A tryptophan on a β-strand is the most distinctive residue of this site on an SseB N-terminal domain-containing protein. Around it lie small hydrophobic side chains, a pair of phenylalanines and loops rich in alanine, glycine and proline. The binder is a 67-residue miniprotein with two helices joined by a glycine-rich linker. All structures and binding effects described here come from computation, and none has been measured.

Target sequence: MGEFRRSEVRVPVEDDSVVSVEAGGIRWLFAFTDDAALARFAEARGETLDERVLVYGAWLLDRVIPRVGGPVGIAVDAGSATGMALPPAAGIVPDSAVAVAVPVAVEGTGVRGAGA

Starting binder: SREEADRALRAFLDQLPKFRRARDRLERGGGGDGDGEDEWALLRAEYAELMRLSRRFIYYLYKYVAQ

Structure prediction before any mutation:
Amino acid sequence: MGEFRRSEVRVPVEDDSVVSVEAGGIRWLFAFTDDAALARFAEARGETLDERVLVYGAWLLDRVIPRVGGPVGIAVDAGSATGMALPPAAGIVPDSAVAVAVPVAVEGTGVRGAGA
Amino acid sequence: SREEADRALRAFLDQLPKFRRARDRLERGGGGDGDGEDEWALLRAEYAELMRLSRRFIYYLYKYVAQ
Repeated sequence: MGEFRRSEVRVPVEDDSVVSVEAGGIRWLFAFTDDAALARFAEARGETLDERVLVYGAWLLDRVIPRVGGPVGIAVDAGSATGMALPPAAGIVPDSAVAVAVPVAVEGTGVRGAGA
Repeated sequence: SREEADRALRAFLDQLPKFRRARDRLERGGGGDGDGEDEWALLRAEYAELMRLSRRFIYYLYKYVAQ
């Protein structure tokens, strides 16, 4: 877990907001450990990820996630074989983003025609 | 599909407390020999399962949002 905080990651941005999707009542942000991982994800989405920020994982966790509101998790390197999820749990995400109980349903949100 | 992503997410999140308990037992119980093989084996197994479920969830999430 601490390894992510020290990692530099690319976080896609659209319309002045980080790209995200809601699944299971949790807002999932996307972070990529290198440009190739981001490129693979962007290719699958049809090349809509022109804008990104490069930040340390600690900055994403400590500065960005609290501004999102509600339970937040991070999908790291989605679309790559090494992809993993950082769940909205104490000790992983800031307390403001911890989920108390995990919903079982996916609500379509904010990325491909679903909002939250 | 959304249903597959939901099922995978539930499995992943259900595994998280199992991993955390195994980790906490090792950290709190490390005052003995500090190298209990059963406790290390349990931690490794719970971590491996957590990572497998994490990758599965991310795969279905990726497929859901990329399509």

The binder's second helix lays F57, I58, L61, Y62 and V65 across the target's W28, its neighboring strands and the helix bearing F41. The first helix adds L9 against target W28, and F12 and L16 against target P87. Each mutant is made from, and compared with, the best design so far, called the baseline. Changes are always in the binder.

Binding-wise, the R2→Y, L61→H mutant is predicted to be impaired. In the baseline, R2 has no steady contact, while L61 rests on target V21 and W28. The mutant finds no reliable pose. A polar imidazole on that greasy surface is the likelier cause, though the two changes are not separated.

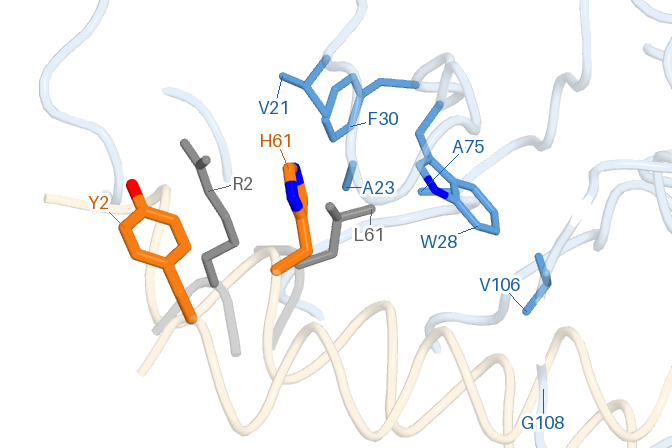
L61→H and R2→Y, with target V21, W28 and F30; in close-ups, old side chains are gray, new ones orange and target residues blue. These views use one predicted model apiece and draw its polar contacts as dashes; the text goes by what most predictions agree on, which may be fewer bonds.

Next to the baseline, the R20→S mutant is predicted to bind better. This first-helix arginine donates a hydrogen bond to the backbone of target A90, whereas serine only grazes target V102 and V104. The pose shifts, bringing binder L9 onto target A23 and binder L16 onto target V100. Removing a long, charged side chain may let the helix settle closer. S20 is carried forward.

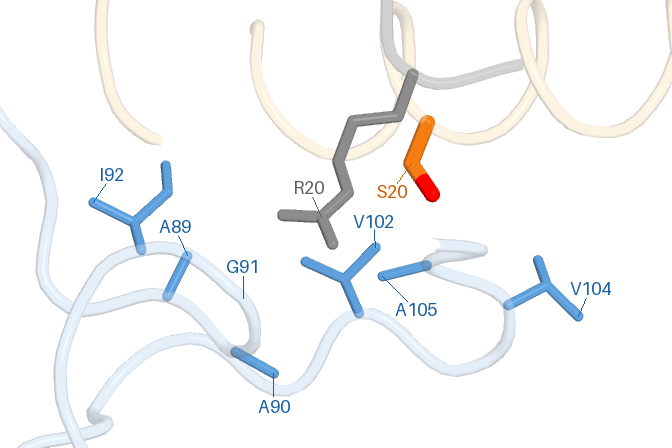
R20→S, with target A90, V102 and V104.

Together, F12→M, S54→V and A66→S render the binder less sticky in the model. Before the changes, F12 covers target A85 and P87, S54 hydrogen-bonds to the A85 backbone, and A66 meets target A44. Afterwards, no dependable pose emerges. An aromatic ring and a hydrogen-bonding hydroxyl disappear at once, so the blame cannot be assigned.

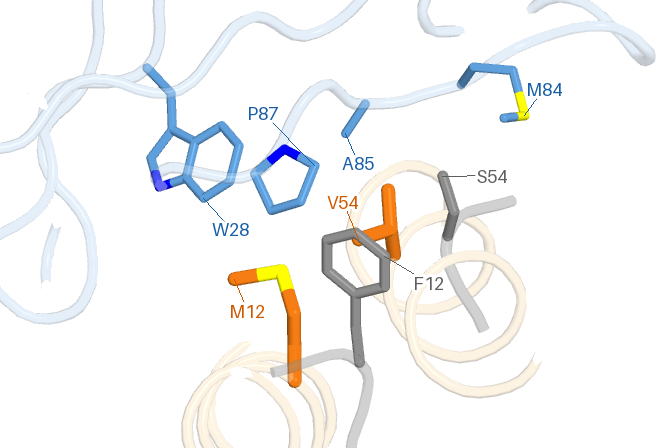
S54→V and F12→M, with target M84, A85 and P87.

The predicted affinity of the L61→F, Y62→R mutant comes out behind the baseline's. L61 now sits among target V21, W28 and F30, and Y62 lies against target F41, A44, A78 and G79. The mutant cannot be placed with confidence. Phenylalanine may crowd the first site, or arginine may bring an unpaired charge into the second.

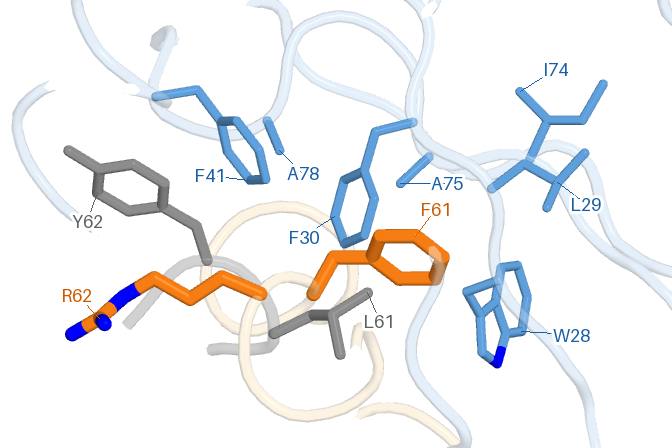
L61→F and Y62→R laid onto the baseline pose, with target W28, F30, F41 and A78.

Once S54→Q is made, the binder is expected to grip about as tightly as the baseline does. Glutamine keeps the hydrogen bond to the target's A85 backbone and adds packing on M84 and A85, but binder L16 loses target V100. This second-helix position evidently has room for a longer polar group. Serine stays.

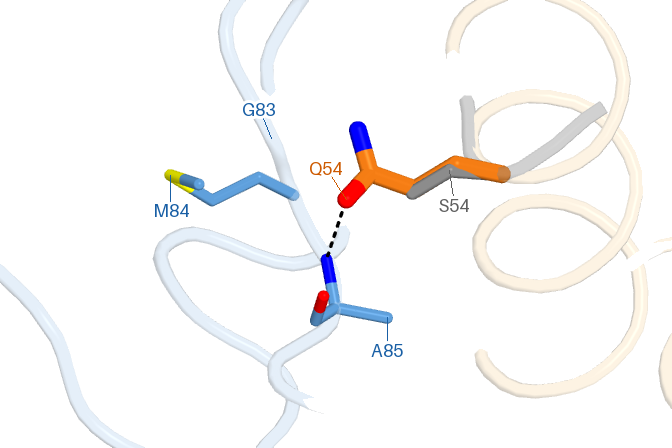
S54→Q, with target G83, M84 and A85.

Predicted binding is severely impaired in the L9→I, F12→W, I58→N mutant. The original residues cover much of the site: L9 on target A23 and W28, F12 on target A85 and P87, and I58 on target A75, A78 and G83 through A85. No credible pose remains. Burying an amide in place of I58 is plausibly costly, but either first-helix change could also be responsible.

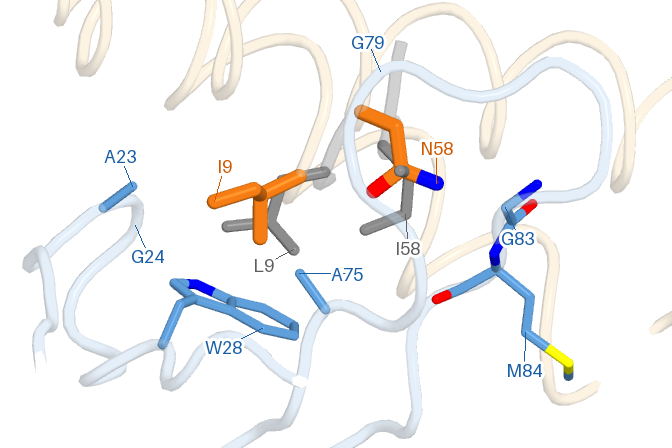
I58→N and L9→I, with target A23, W28, A75 and M84.

The I58→L mutant and the baseline bind about equally well in the model. Leucine keeps target A75, G83, M84 and A85, although both it and binder Y62 lose touch with target A78. This patch seems to accept either shape of a medium-sized aliphatic side chain. Isoleucine is retained.

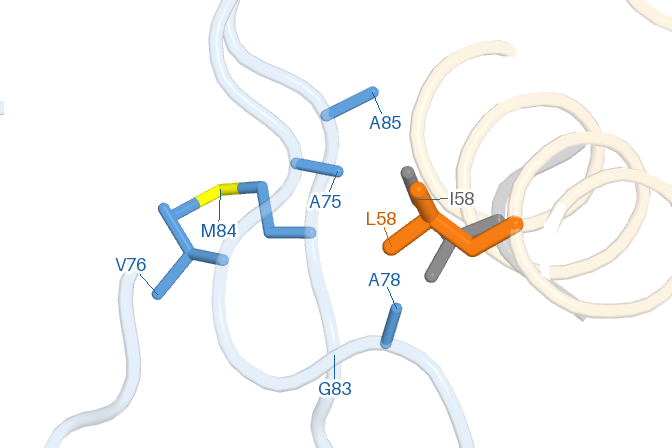
I58→L, with target A75, A78, M84 and A85.

L16→K leaves the binder with a weaker predicted hold on the target. Leucine reaches from the first helix to target P87 and V100, and with lysine the pose becomes uncertain. Neither of those target side chains can compensate a charge, which probably explains the loss.

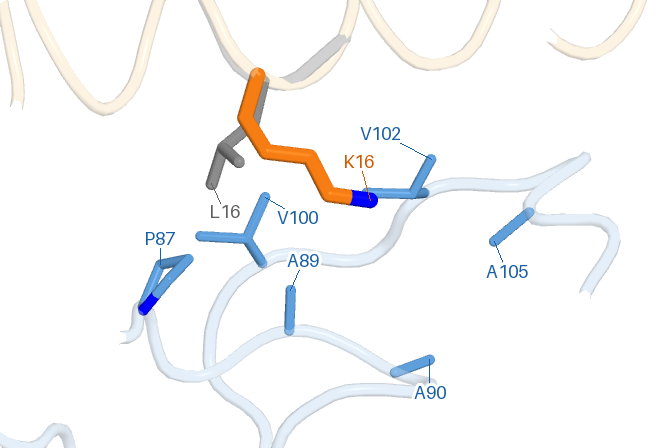
L16→K laid onto the baseline pose, with target P87, V100 and V102.

Set against the baseline, the S20→P, R55→Y mutant falls behind in computed affinity. Both original residues are peripheral, with S20 brushing target V102 and V104 and R55 brushing target A81 and G83, yet the mutant has no well-defined pose. Proline lacks the backbone NH that a helix needs and may distort the first helix, though the tyrosine cannot be excluded.

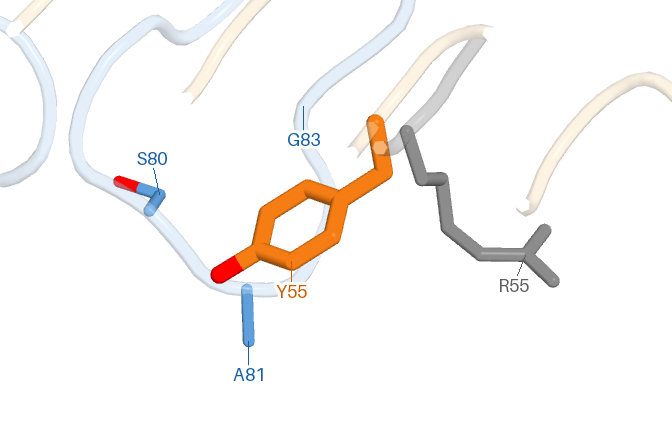
R55→Y, with target S80, A81 and G83.

With Y62→F, the modelled grip is about as tight as before. Phenylalanine meets the same target residues as tyrosine: F41, A44, A78 and G79. The ring therefore appears to do the work, and the hydroxyl adds little. The baseline keeps tyrosine.

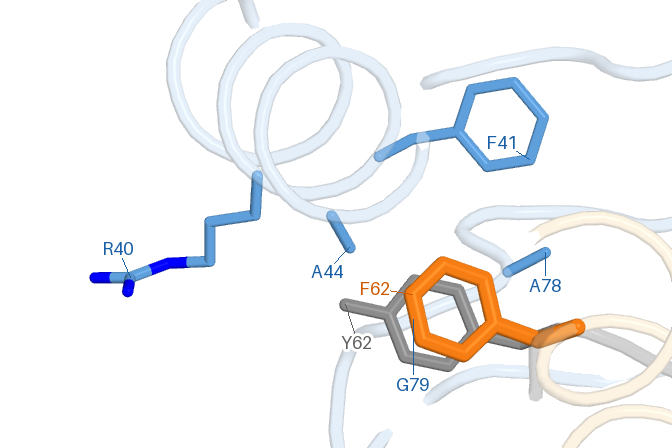
Y62→F, with target F41, A44, A78 and G79.

In predicted binding, the F12→Y, A66→T mutant is improved. Y12 preserves the ring's contacts with target A85 and P87. At the end of the second helix, T66 keeps target A44 and also reaches R45. That extra reach may help, but neither change is tested alone. Both enter the baseline.

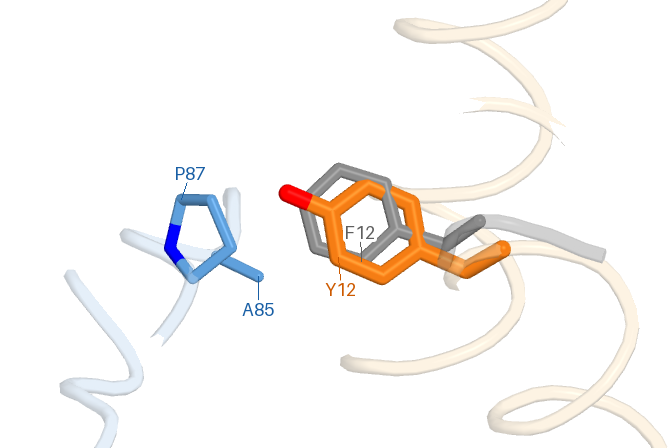
F12→Y, with target A85 and P87.

Compared with the baseline, the L13→V, L61→K mutant is predicted to bind far worse. L13 lies only lightly against target I26 and V100, whereas L61 is lodged among target V21, W28 and F30. The model offers no trustworthy arrangement for the mutant. A charge among those nonpolar groups is the obvious suspect. All three replacements of L61 accompany a loss, though always alongside another change.

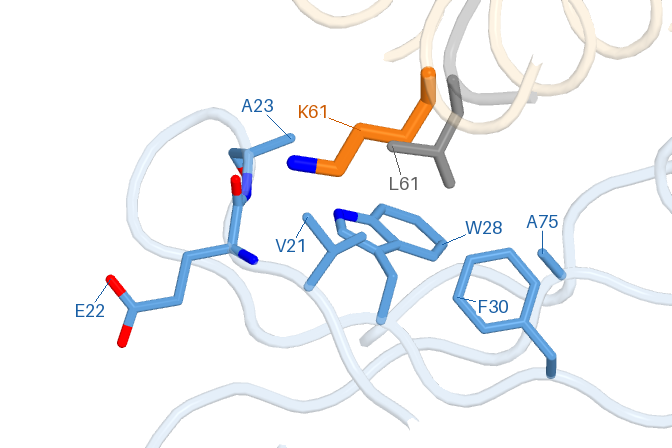
L61→K laid onto the baseline pose, with target V21, W28 and F30.

P17→L makes the binder no more or less sticky in the prediction. Proline just skims target V102, and leucine makes no lasting contact. Removing a proline from the first helix thus brings no evident gain in itself, and the change is dropped.

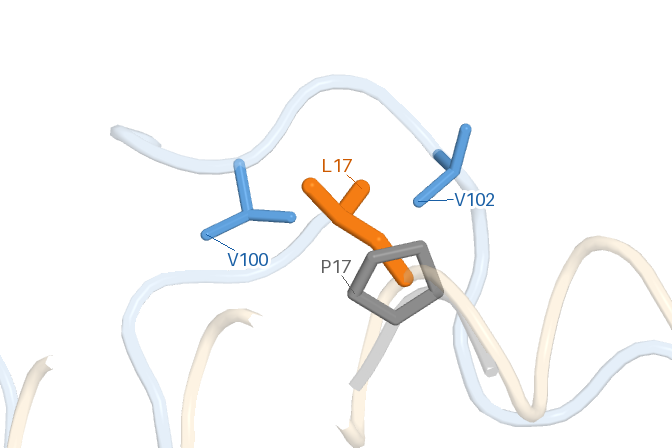
P17→L, with target V100 and V102.

The computed affinity of the Y47→E mutant comes out ahead of the baseline's. Neither residue at this second-helix position makes steady contact with the target, so the contacts do not explain the gain. An indirect effect on the binder's own fold or charge is possible. E47 is kept.

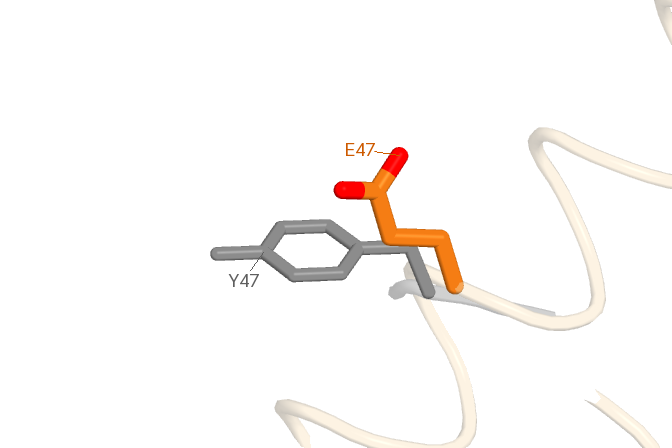
Y47→E, with no target residue close enough to be drawn.

After L16→F, the binder is expected to grip more loosely than the baseline does. The ring keeps leucine's contact with target P87 and adds A89 and I92, while binder M51 picks up target M84. The added contacts do not account for the loss. Since lysine also fares worse here, the position may need both the size and the nonpolar character of leucine.

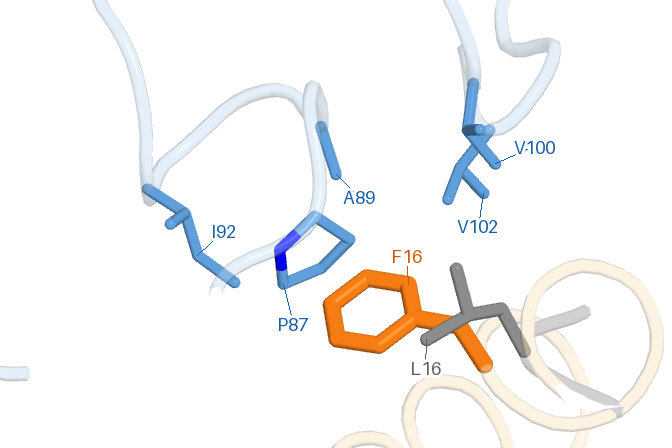
L16→F, with target P87, A89 and I92.

Binding is predicted to be severely impaired by L9→I alone. Isoleucine still touches target A23 and W28, but the second helix feels the change. Binder S54 loses its hydrogen bond to target A85 and binder I58 leaves target A75 and G83, while the backbone of binder V65 gains a hydrogen bond to target R45. Branching next to the backbone may alter how the helices sit on the site. This change could also have contributed to the loss in the earlier triple mutant that contains it.

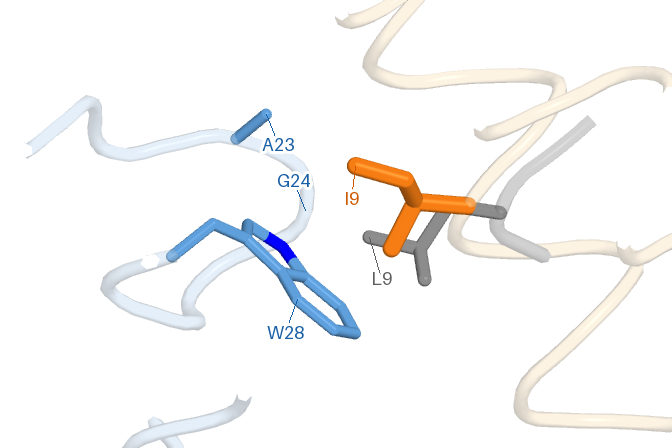
L9→I, with target A23, G24 and W28.

Next to the baseline, the L13→I, S54→L, V65→F mutant binds far worse in the model. L13 is a marginal contact, but S54 bonds to the target's A85 backbone and V65 fits against target V21, F30 and F41. No convincing pose survives. Leucine cannot supply that side-chain hydrogen bond, and phenylalanine may overfill the space left by valine. The individual effects remain unknown.

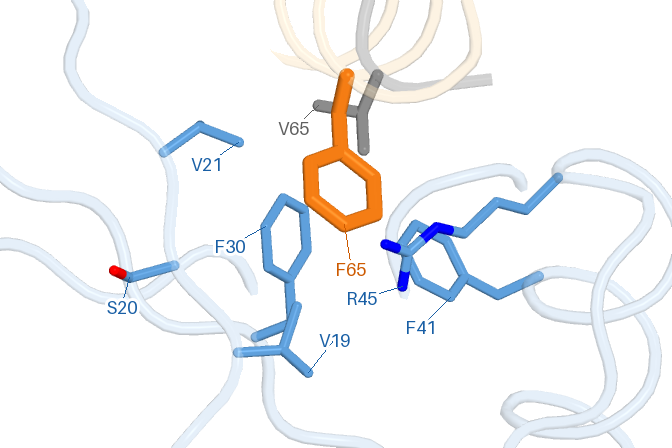
V65→F, with target V21, F30 and F41.

The combination R2→K, P17→V and R21→F renders the binder far stickier, according to the prediction. R2 and R21 have no steady partners, and P17 only skims target V102. In the mutant, K2 forms a salt bridge with target E22, V17 packs against target V102, and F21 lies on target P103. Farther along, binder R23 meets target A105, D24 meets P103, and E27 hydrogen-bonds to the V106 backbone. The first helix now follows the target's C-terminal loop, a likely source of the gain, though no single change can be credited. All three are adopted.

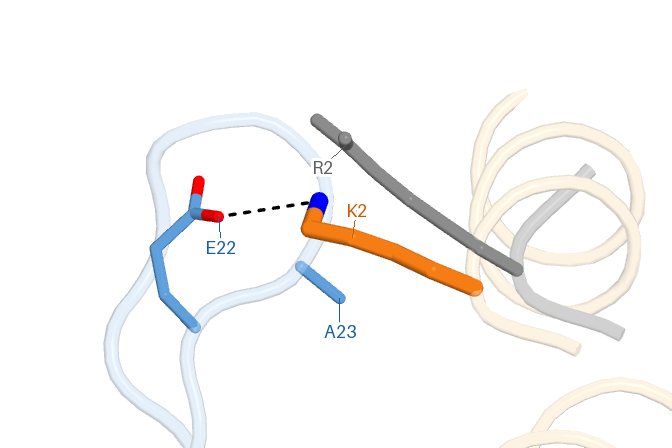
R2→K, with target E22 and A23.

The predicted affinity of the L13→Y mutant falls far behind this new baseline's. Leucine now rests on target V100, whereas tyrosine lies against target I26 and P88. Binder V17 loses target V102, and the hydrogen bonds from binder E27 to target V106 and from binder V65 to target R45 disappear. The larger ring probably pushes the first helix away from the loop. Leucine stays.

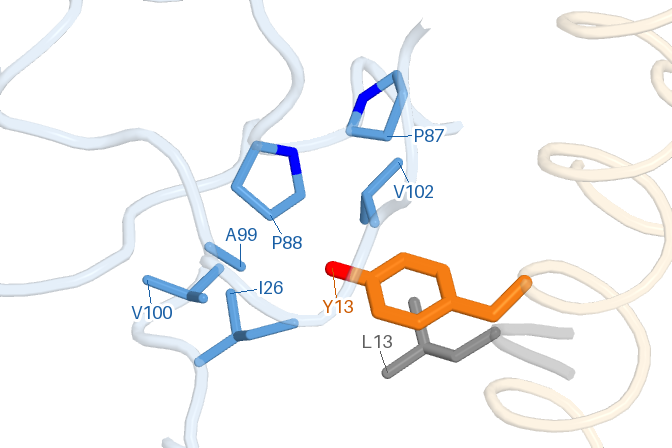
L13→Y, with target I26, P88, V100 and V102.

The best design overall carries R2→K, F12→Y, P17→V, R20→S, R21→F, Y47→E and A66→T. It has a confidently modelled interface and is predicted to bind far better than the starting binder.

Final binder: SKEEADRALRAYLDQLVKFSFARDRLERGGGGDGDGEDEWALLRAEEAELMRLSRRFIYYLYKYVTQ

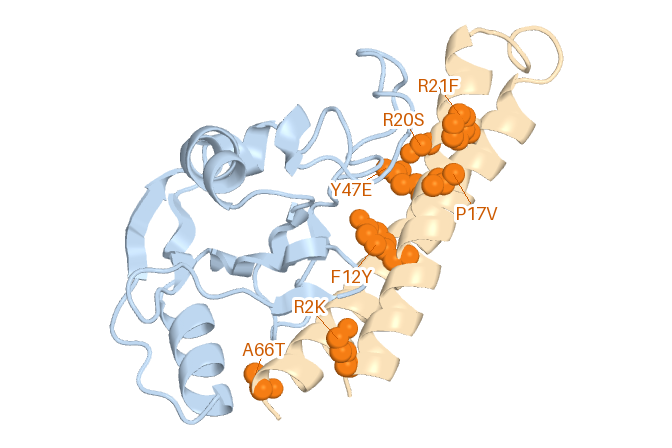
The whole final complex, with the target pale blue, the binder pale orange and the side chains that differ from the start as orange spheres.

The predictions favor a close-fitting hydrophobic face over target V21, W28, F30, F41 and A85. On the binder's second helix, that means an aromatic ring at 57, isoleucine or leucine at 58, and tyrosine or phenylalanine at 62. Leucine at 61 and valine at 65 are best left in place, although their replacements are tested only in combination. Position 54 suits serine or glutamine, either of which can bond to the target's A85 backbone.

On the first helix, the predictions favor leucine at 9, 13 and 16, a phenylalanine-sized ring at 12, and serine over arginine at 20. As a group, V17 and F21 along the target's C-terminal loop and K2 opposite target E22 give the largest predicted gain. The changes to avoid are isoleucine at 9, bulky rings at 13 or 16, a charge at 16 and, less certainly, proline at 20 or strongly polar groups at 58, 61 and 62. In these models, added bulk is no substitute for a fit that keeps both helices seated.